Substitutions in a nanobody against the GTP pyrophosphokinase YwaC

The nanobody covered a surface of YwaC, a GTP pyrophosphokinase from Eubacteriales, where several strands lie beside a helix. The strands presented a tyrosine, small polar side chains and a group of arginines. The helix offered a hydrophobic patch edged by histidine and glutamine, and a nearby loop added a lysine and another tyrosine. All structures and outcomes described here were computed, and none was measured experimentally.

Target sequence: MKRKKVKSIKQLGNTGTQLEKEVAAMEEAMKQHNIEENCQKLIDGLMPQIKDMERTLYGTYHRNIIEYSTSRIKTPESIVEKLHRKNREVSLNKAIETLRDLAGIRIICSFQDDVYRVAGAIKKLPGYELVKEKNYITKPKSSGYRSIHLILRPTKTTSNIKCIEVQVRSAAMNYWAILEHQLCYKNEKKRAERIRKELKECAIDIAKIDKKMLKLRKEIEKI

Starting nanobody: EVQLVESGGGLVQPGGSLRLSCTTSTSLLRFKTLGWYRQAPGKQRELVASIDLLSGTKYADSMKGRFTISRDNARNTVFLEMNNLTTEDTAVYYCNAYEGDRSWPGQNYWGQGTQVTVSS

Here is the predicted structure of the unmutated complex.
């Protein structure tokens, strides 16, 4: 007597419902522990210094060094998804312990040297210590993603949220990141590998153009 | 901060046309998707049309052939051309901008809305 293995129904039937329950529980836990408020306090502490830096750099260089800055607080959905992707327990405590990007700021700069200039200035801000720096310009992700990520910790806080992530990109790096998300999300699995390869090639080409435009700007400024 | 300002709403007779505009305070190139939504009294907000960074468009089934979304990146403006309007198109129309990538999914910005009223 032979038996067939039937696992697909159980695996499929609970995944969506369990995800919804996990997101609802994360949302409730975040409310109970004031996570959104505490993330916003981190953003509110740092963003004014970034706006001041933007103004000072404009006055010094007589051009936009920073094109714009923006911020976000990670949603319960995004937290749950990231914990799953990293094979972590899905709980608020694990999120606080292991995720350093619950509060985030993104700064878009005009040129690649401006990215390094701004990242350098951020690392020197009073009231913050650098926890980690990831230089994805010199060591891009396998997808071709380029950026600088800085994890900062305020030196004084009573909050359970201790870190804020600052992403610093050139406009060209940012454009590629948006398109990569757009194109990979829309495409069939069998085309995904070819599209991923072509997107990586585009990232390399964009990086070359980014450097060429930087070189041209520097030549003009020597005059 | 991102600001979206709608204009071009108003009162129009059935069969008429309107052009809605949405001007943003920042470059349209920062957004993955721009769109128009609408909400009639007592109903949920629904997608009317969207346009992505590559100018790919999507329309709700009931709007196809009658409505056209477009963008002018130089003027930071998104348009909705609405033709052959019926009383069922009466609603507040909202401009939407969606900012996201693999690192930061799911951030929406909304305008205050503009009223479109179709009646005799």

Residues are numbered sequentially along each chain, without an antibody numbering scheme. At the start, the binder's CDR3 laid Trp104 across the strands and paired Asp101 with target Arg106 and Arg169. In CDR2, Leu53 and Leu54 covered the helix around target Leu179. CDR1 spanned both regions, with Arg30 against target Tyr68 and Lys32 against target His181 and Gln182. Each trial modified the best design so far, called the parent sequence, and was compared with it.

Trial 1 made K32P/L54F/S103F, and predicted binding went up. Binder Ser103 had only hydrogen-bonded to target Gln167, whereas Phe103 held that residue through a backbone bond and set its ring against target Lys141, Tyr145 and Trp176. On the helix, binder Pro32 met target Ile178 and His181, and binder Phe54 added target Gln182 to the leucine's contacts. Filling the space beside the loop with a ring plausibly helped, although the substitutions were not tested separately. All three entered the parent sequence.

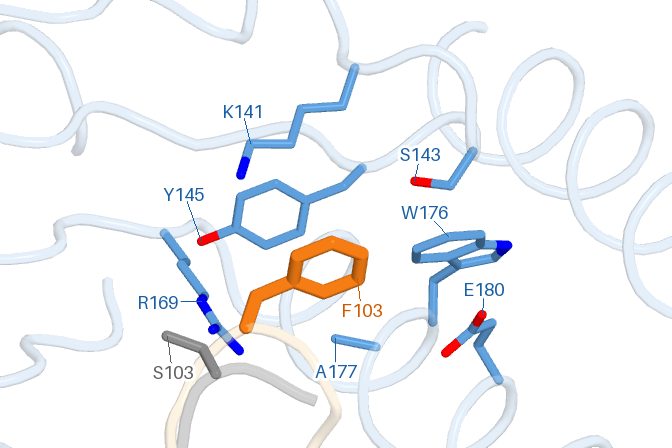
S103F beside target Lys141, Tyr145 and Trp176, with the old side chain in gray, the new one in orange and target residues in blue. Each close-up shows one of several predicted models, with close polar atoms joined by dashes; the text follows the consensus of the predictions, so the two can differ.

Trial 2 put R30N/P32G/G100N on the binder, and computed binding was down against the parent sequence. Binder Asn30 stayed on target Tyr68, and binder Asn100 gained a hydrogen bond to target His181. However, Gly32 only grazed the helix where proline had rested, and binder Asp52 lost its hold on target Gln182. A looser, more flexible CDR1 may have cost more than the new bond returned. The variant was dropped.

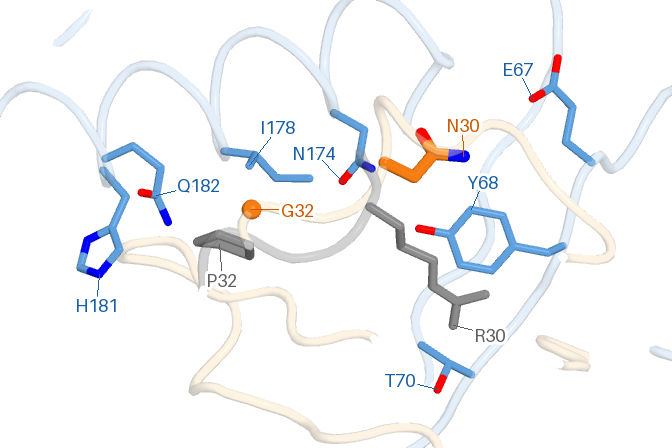
R30N/P32G with target Tyr68, Ile178, His181 and Gln182.

With F103Y/P105Y in trial 3, predicted affinity was essentially neither gained nor lost. Binder Tyr103 kept the ring contacts with target Lys141 and Tyr145 and hydrogen-bonded to target Ser143, but gave up Trp176. Binder Tyr105 leaned on target Ser78, which the proline had only brushed. These changes may have been individually small or may have cancelled, and the parent sequence stayed as it was.

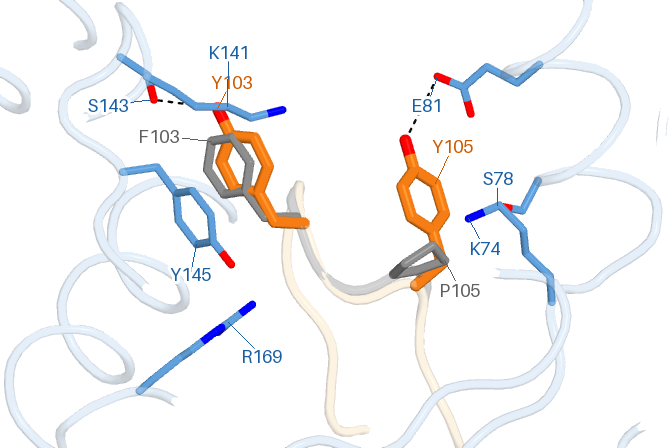
F103Y/P105Y with target Ser78, Lys141, Ser143 and Tyr145.

If I had to sum up the prediction for trial 4, P32R/L53I, in a word, it would be worse. Binder Arg32 hydrogen-bonded to target His181 and reached Gln182 and Tyr185, but left Ile178, where the proline had sat. Binder Ile53 touched target Gln182 just as the leucine had, while binder Phe103 lost target Trp176. Exchanging nonpolar contact for an exposed polar bond may have been a poor trade. Neither substitution was kept.

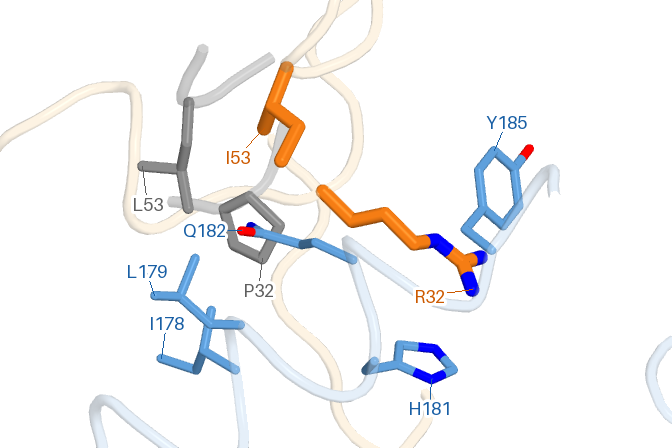
P32R/L53I with target Ile178, His181, Gln182 and Tyr185.

Trial 5 introduced R30W/F103Y, and modelled binding rose. Binder Arg30 had rested on target Tyr68, close to the like charge of target Arg106. Trp30 removed that charge and spread across target Glu67, Tyr68 and Ile108, while binder Val2, Thr26 and Glu99 also engaged Tyr68. Binder Tyr103 again bonded to target Ser143. Since that tyrosine had brought no net gain in trial 3, I suspect the tryptophan mattered more, though no variant isolated it. Both were carried forward.

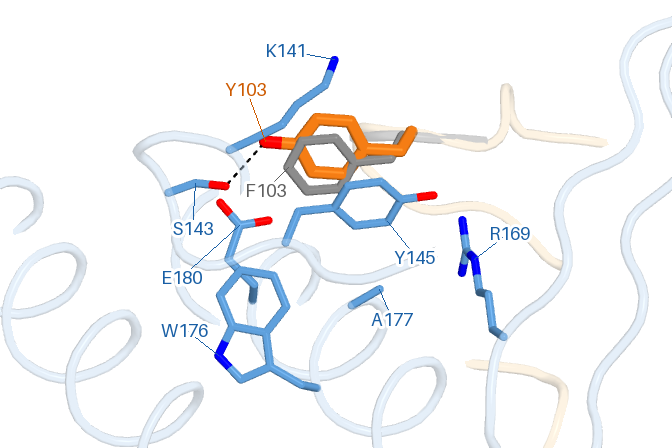
F103Y with target Lys141, Ser143, Tyr145 and Trp176.

Trial 6 placed W30R/P32K/Y103S on the binder, and predicted binding fell far below that of the parent sequence. The variant could not be placed reliably on the target, so there were no new contacts to read. It lacked both the binder's tryptophan over target Tyr68 and its tyrosine against the target loop, and losing these rings together is a reasonable explanation. The parent sequence was retained.

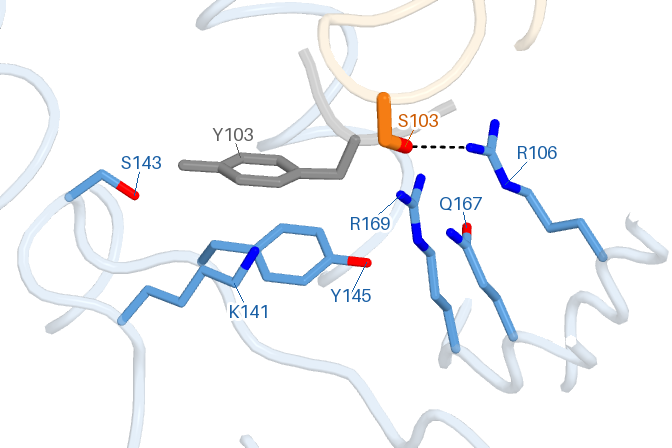
Y103S with target Lys141, Ser143, Tyr145 and Gln167.

As a result of F31Y/N108E in trial 7, predicted affinity declined. Binder residue 31 only skimmed target Tyr68 with either ring, and binder residue 108 had no lasting contact before or after. Elsewhere, binder Glu99 lost target Thr70, and binder Asp101 lost its salt bridge to target Arg106. An indirect shift of CDR3 is possible, but the contacts at the substituted positions did not explain the result. The pair was discarded.

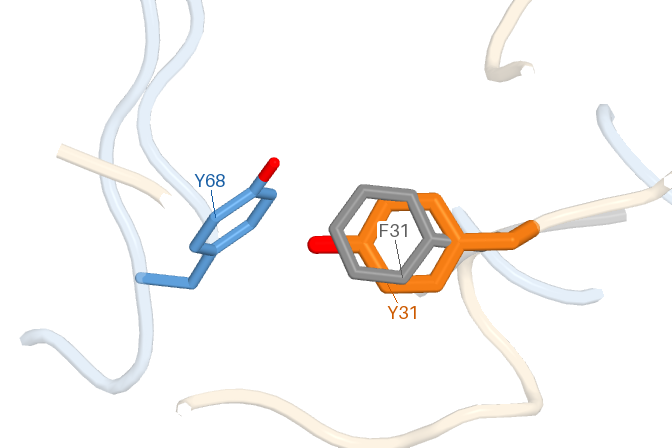
F31Y beside target Tyr68.

The short verdict on trial 8, W30R/P32L/Y103S, was a much worse prediction. Binder Arg30 retained only target Tyr68 from the tryptophan's patch, and binder Val2, Thr26 and Glu99 lost their contacts with that tyrosine. Binder Ser103 hydrogen-bonded to target Arg106 and Gln167 but left the loop uncovered, and binder Leu32 exchanged target Ile178 for His181. This variant, also dropped, differed from that of trial 6 only at position 32, which strengthened the suspicion that the missing rings were responsible.

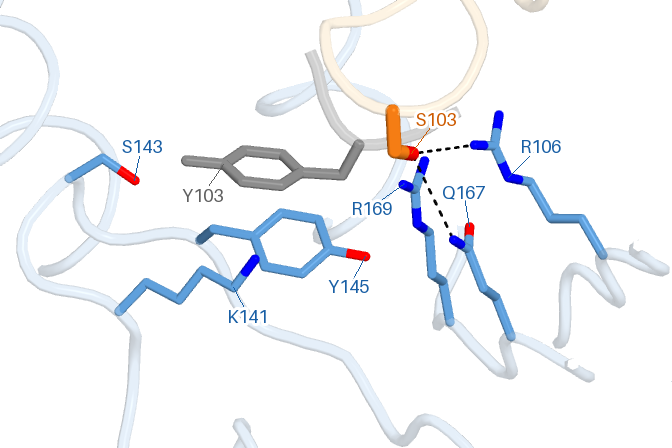
Y103S with target Arg106, Lys141, Tyr145 and Gln167.

Trial 9 made P32K/F54L/Y109L, and computed binding went up. Binder Lys32 lay along target Ile178, His181 and Gln182, adding the histidine to the proline's contacts while giving up a backbone bond. Binder Leu54 kept target Leu179, and its neighbor Leu53 gained target Tyr175 and Leu179. Binder Leu109 lost the tyrosine's hydrogen bond to target Thr70 and made only glancing contact with Tyr68. A closer fit along the helix may have outweighed that loss. All three were kept, so positions 32 and 54 returned to their starting residues, a reminder that members of a successful combination need not each be useful.

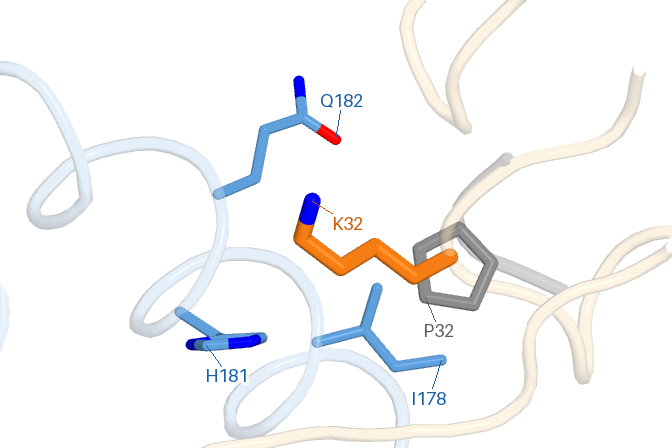
P32K with target Ile178, His181 and Gln182.

With F31W/E99R/G100L on the binder in trial 10, expected binding dropped far below the parent sequence, and no dependable placement emerged. Binder Glu99 had hydrogen-bonded to target Tyr68 and Thr70 and paired with target Arg106, so an arginine there would probably turn attraction into repulsion. Binder Phe31 and Gly100 had made little contact, but enlarging them could also have distorted their loops. Nothing was carried forward.

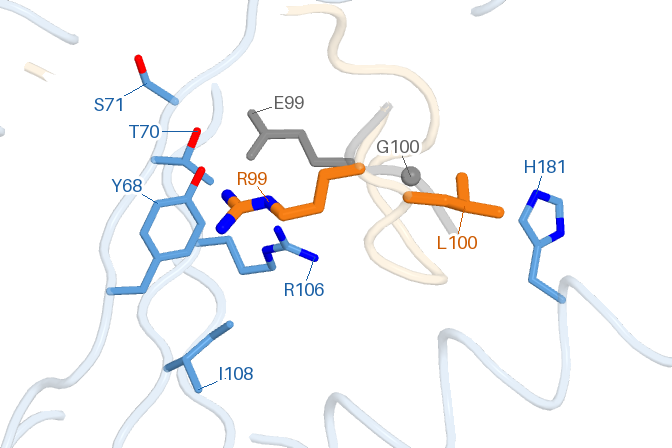
E99R/G100L overlaid on the pose of the parent sequence, with target Tyr68, Thr70, Arg106 and His181.

As a result of D52Y/L53Q/D101S in trial 11, a great deal of predicted affinity was lost, and the binding geometry became uncertain. In the parent sequence, Asp52 had bonded to target Gln182, Leu53 had covered target Tyr175, Ile178 and Leu179, and Asp101 had bridged target Arg106 and Arg169. Serine cannot supply that charge, and glutamine is a poor match for a hydrophobic patch, so both strand and helix contacts probably suffered. The variant was set aside.

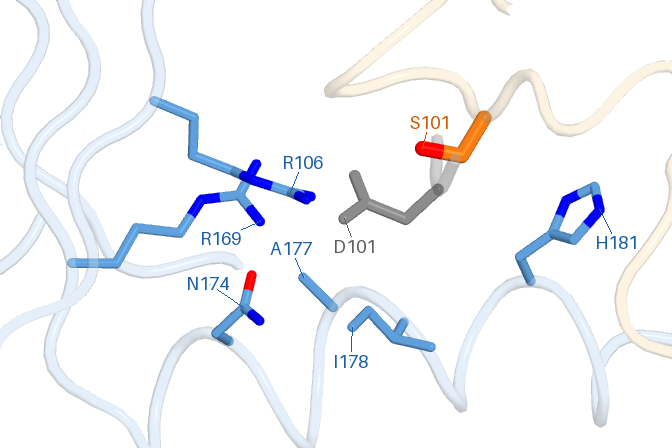
D101S with target Arg106, Arg169, Ala177 and His181.

I would sum up trial 12, L54F/G100A/D101F, as far worse in the prediction. Again the binder found no trustworthy position. Its Leu54 had touched target Leu179, and phenylalanine had been accommodated there in earlier parent sequences. The likelier cause was replacing binder Asp101 with an uncharged ring beside the target arginines, although losing the flexibility of binder Gly100 could have contributed. The parent sequence stood.

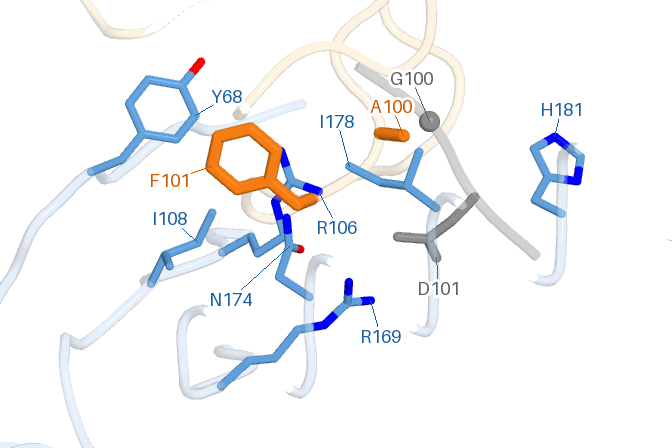
G100A/D101F overlaid on the pose of the parent sequence, with target Arg106, Arg169 and His181.

Trial 13 introduced K32P/L54F/Y103E, and modelled binding went down. Binder Glu103 stayed against target Lys141 and Tyr145 and formed a salt bridge with the lysine, but lacked the tyrosine's bond to Ser143. On the helix, binder Pro32 kept only target Ile178, and binder Phe54 reached target Gln182 and Leu183, while binder Asp52 exchanged Gln182 for target Lys186. The new salt bridges apparently did not repay what was lost, perhaps because water competes well for surface charges. These substitutions were not kept.

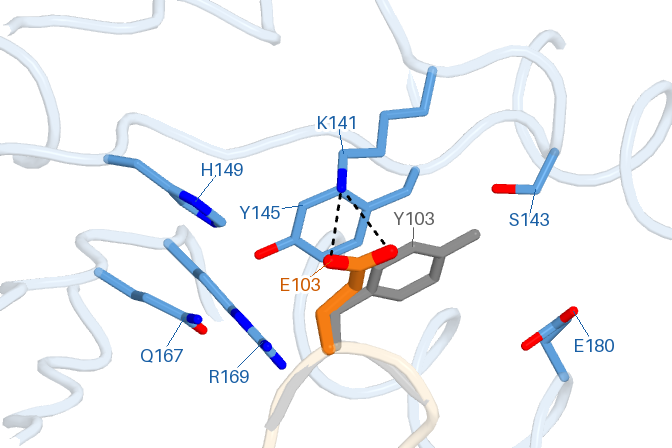
Y103E with target Lys141, Ser143, Tyr145 and Gln167.

Trial 14 put E99Y/Y103M/P105W on the binder, and predicted binding was sharply down against the parent sequence. No reliable complex emerged. The substitutions removed the binder's Glu99 charge beside target Arg106 and its Tyr103 ring at the target loop, and put a bulky indole where its Pro105 had met target Arg72. Any of these could have unseated CDR3, and none was retained.

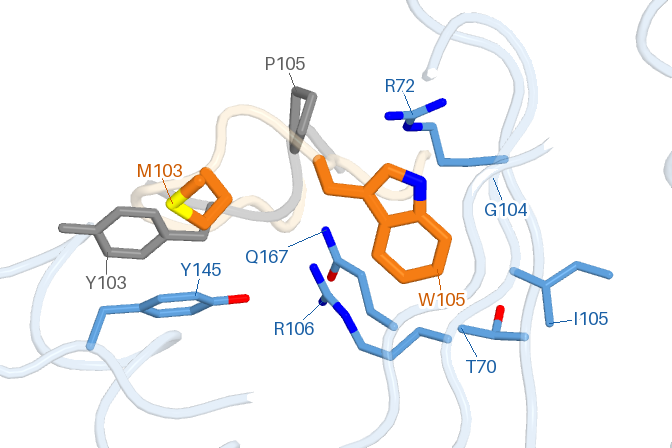
Y103M/P105W with target Arg72, Arg106, Tyr145 and Gln167.

Through W30H/D52E in trial 15, much of the computed affinity was lost. Binder His30 hydrogen-bonded to target Tyr68 and touched Ile178, but no longer covered target Glu67, Ile108 or Ala171. Binder Glu52, only a methylene longer than aspartate, lost target Gln182 and found no stable partner, and binder Lys32 slipped from target Ile178 and His181. Keeping aromaticity and charge was apparently insufficient when size and reach changed. The parent sequence was unchanged.

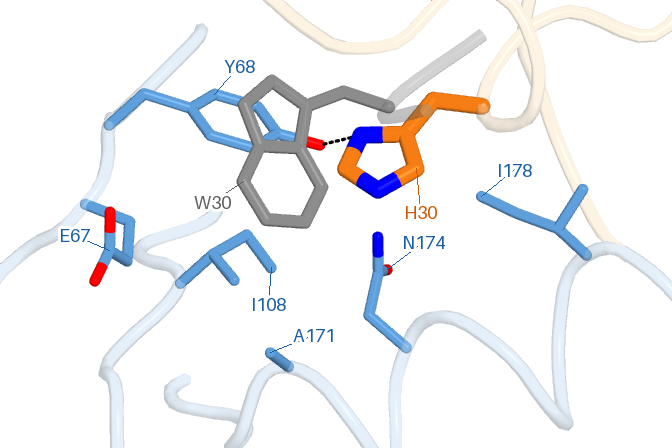
W30H with target Glu67, Tyr68, Ile108 and Ala171.

Put briefly, the prediction for K32F/L53N in trial 16 was far worse. Binder Phe32 made no persistent contact where lysine had lain along the helix. Binder Asn53 hydrogen-bonded to target Gln182 but abandoned Tyr175, Ile178 and Leu179. CDR1 also shifted its contacts, with binder Leu28 meeting target Glu67 and Tyr68 as binder Trp30 lost Glu67. Uncovering the hydrophobic side of the helix probably contributed, and the variant was dropped.

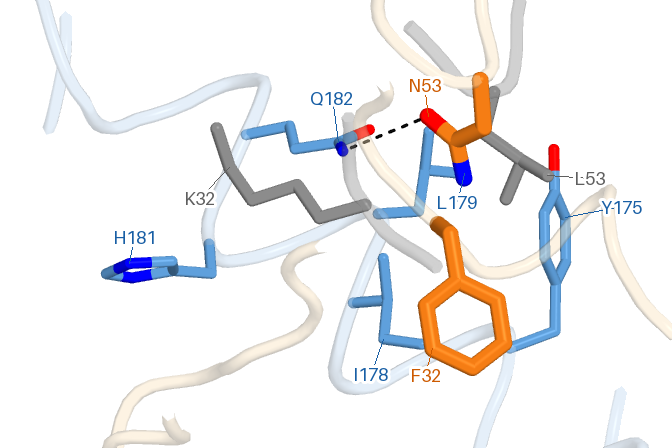
K32F/L53N with target Tyr175, Ile178, Leu179 and Gln182.

The best design was therefore the one from trial 9. It differed from the start by R30W/S103Y/Y109L and was predicted to bind far better, with a confidently modelled interface.

Final nanobody: EVQLVESGGGLVQPGGSLRLSCTTSTSLLWFKTLGWYRQAPGKQRELVASIDLLSGTKYADSMKGRFTISRDNARNTVFLEMNNLTTEDTAVYYCNAYEGDRYWPGQNLWGQGTQVTVSS

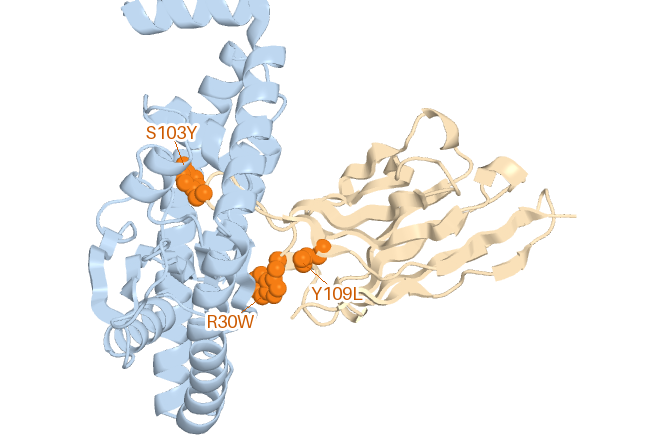
The whole final complex, with the target in pale blue, the binder in pale orange and the side chains that differ from the start as orange spheres.

On this target, the predictions favored a binder with large aromatic side chains around an acidic center. That meant tryptophan at binder position 30 over target Tyr68 and Ile108, and tyrosine or phenylalanine at 103 against target Lys141 and Tyr145. Binder Glu99 and Asp101 complemented the positive patch of target Arg106 and Arg169. Binder Trp104 covered the strands, although it was never varied. Along the helix, the favored binder had a short aspartate at 52 for target Gln182, leucines at 53 and 54 for the patch around target Leu179, and lysine at 32, where proline was also accommodated. Leu109 came with an improvement but had no clear contact role.

Because every trial changed several residues, these preferences remain inferences. The predictions disfavored combinations that removed or reversed the CDR3 acids, shrank the aromatics at 30 and 103, enlarged residue 52 or made residue 53 polar. A new hydrogen bond or salt bridge generally did not rescue a variant that had given up close nonpolar contact.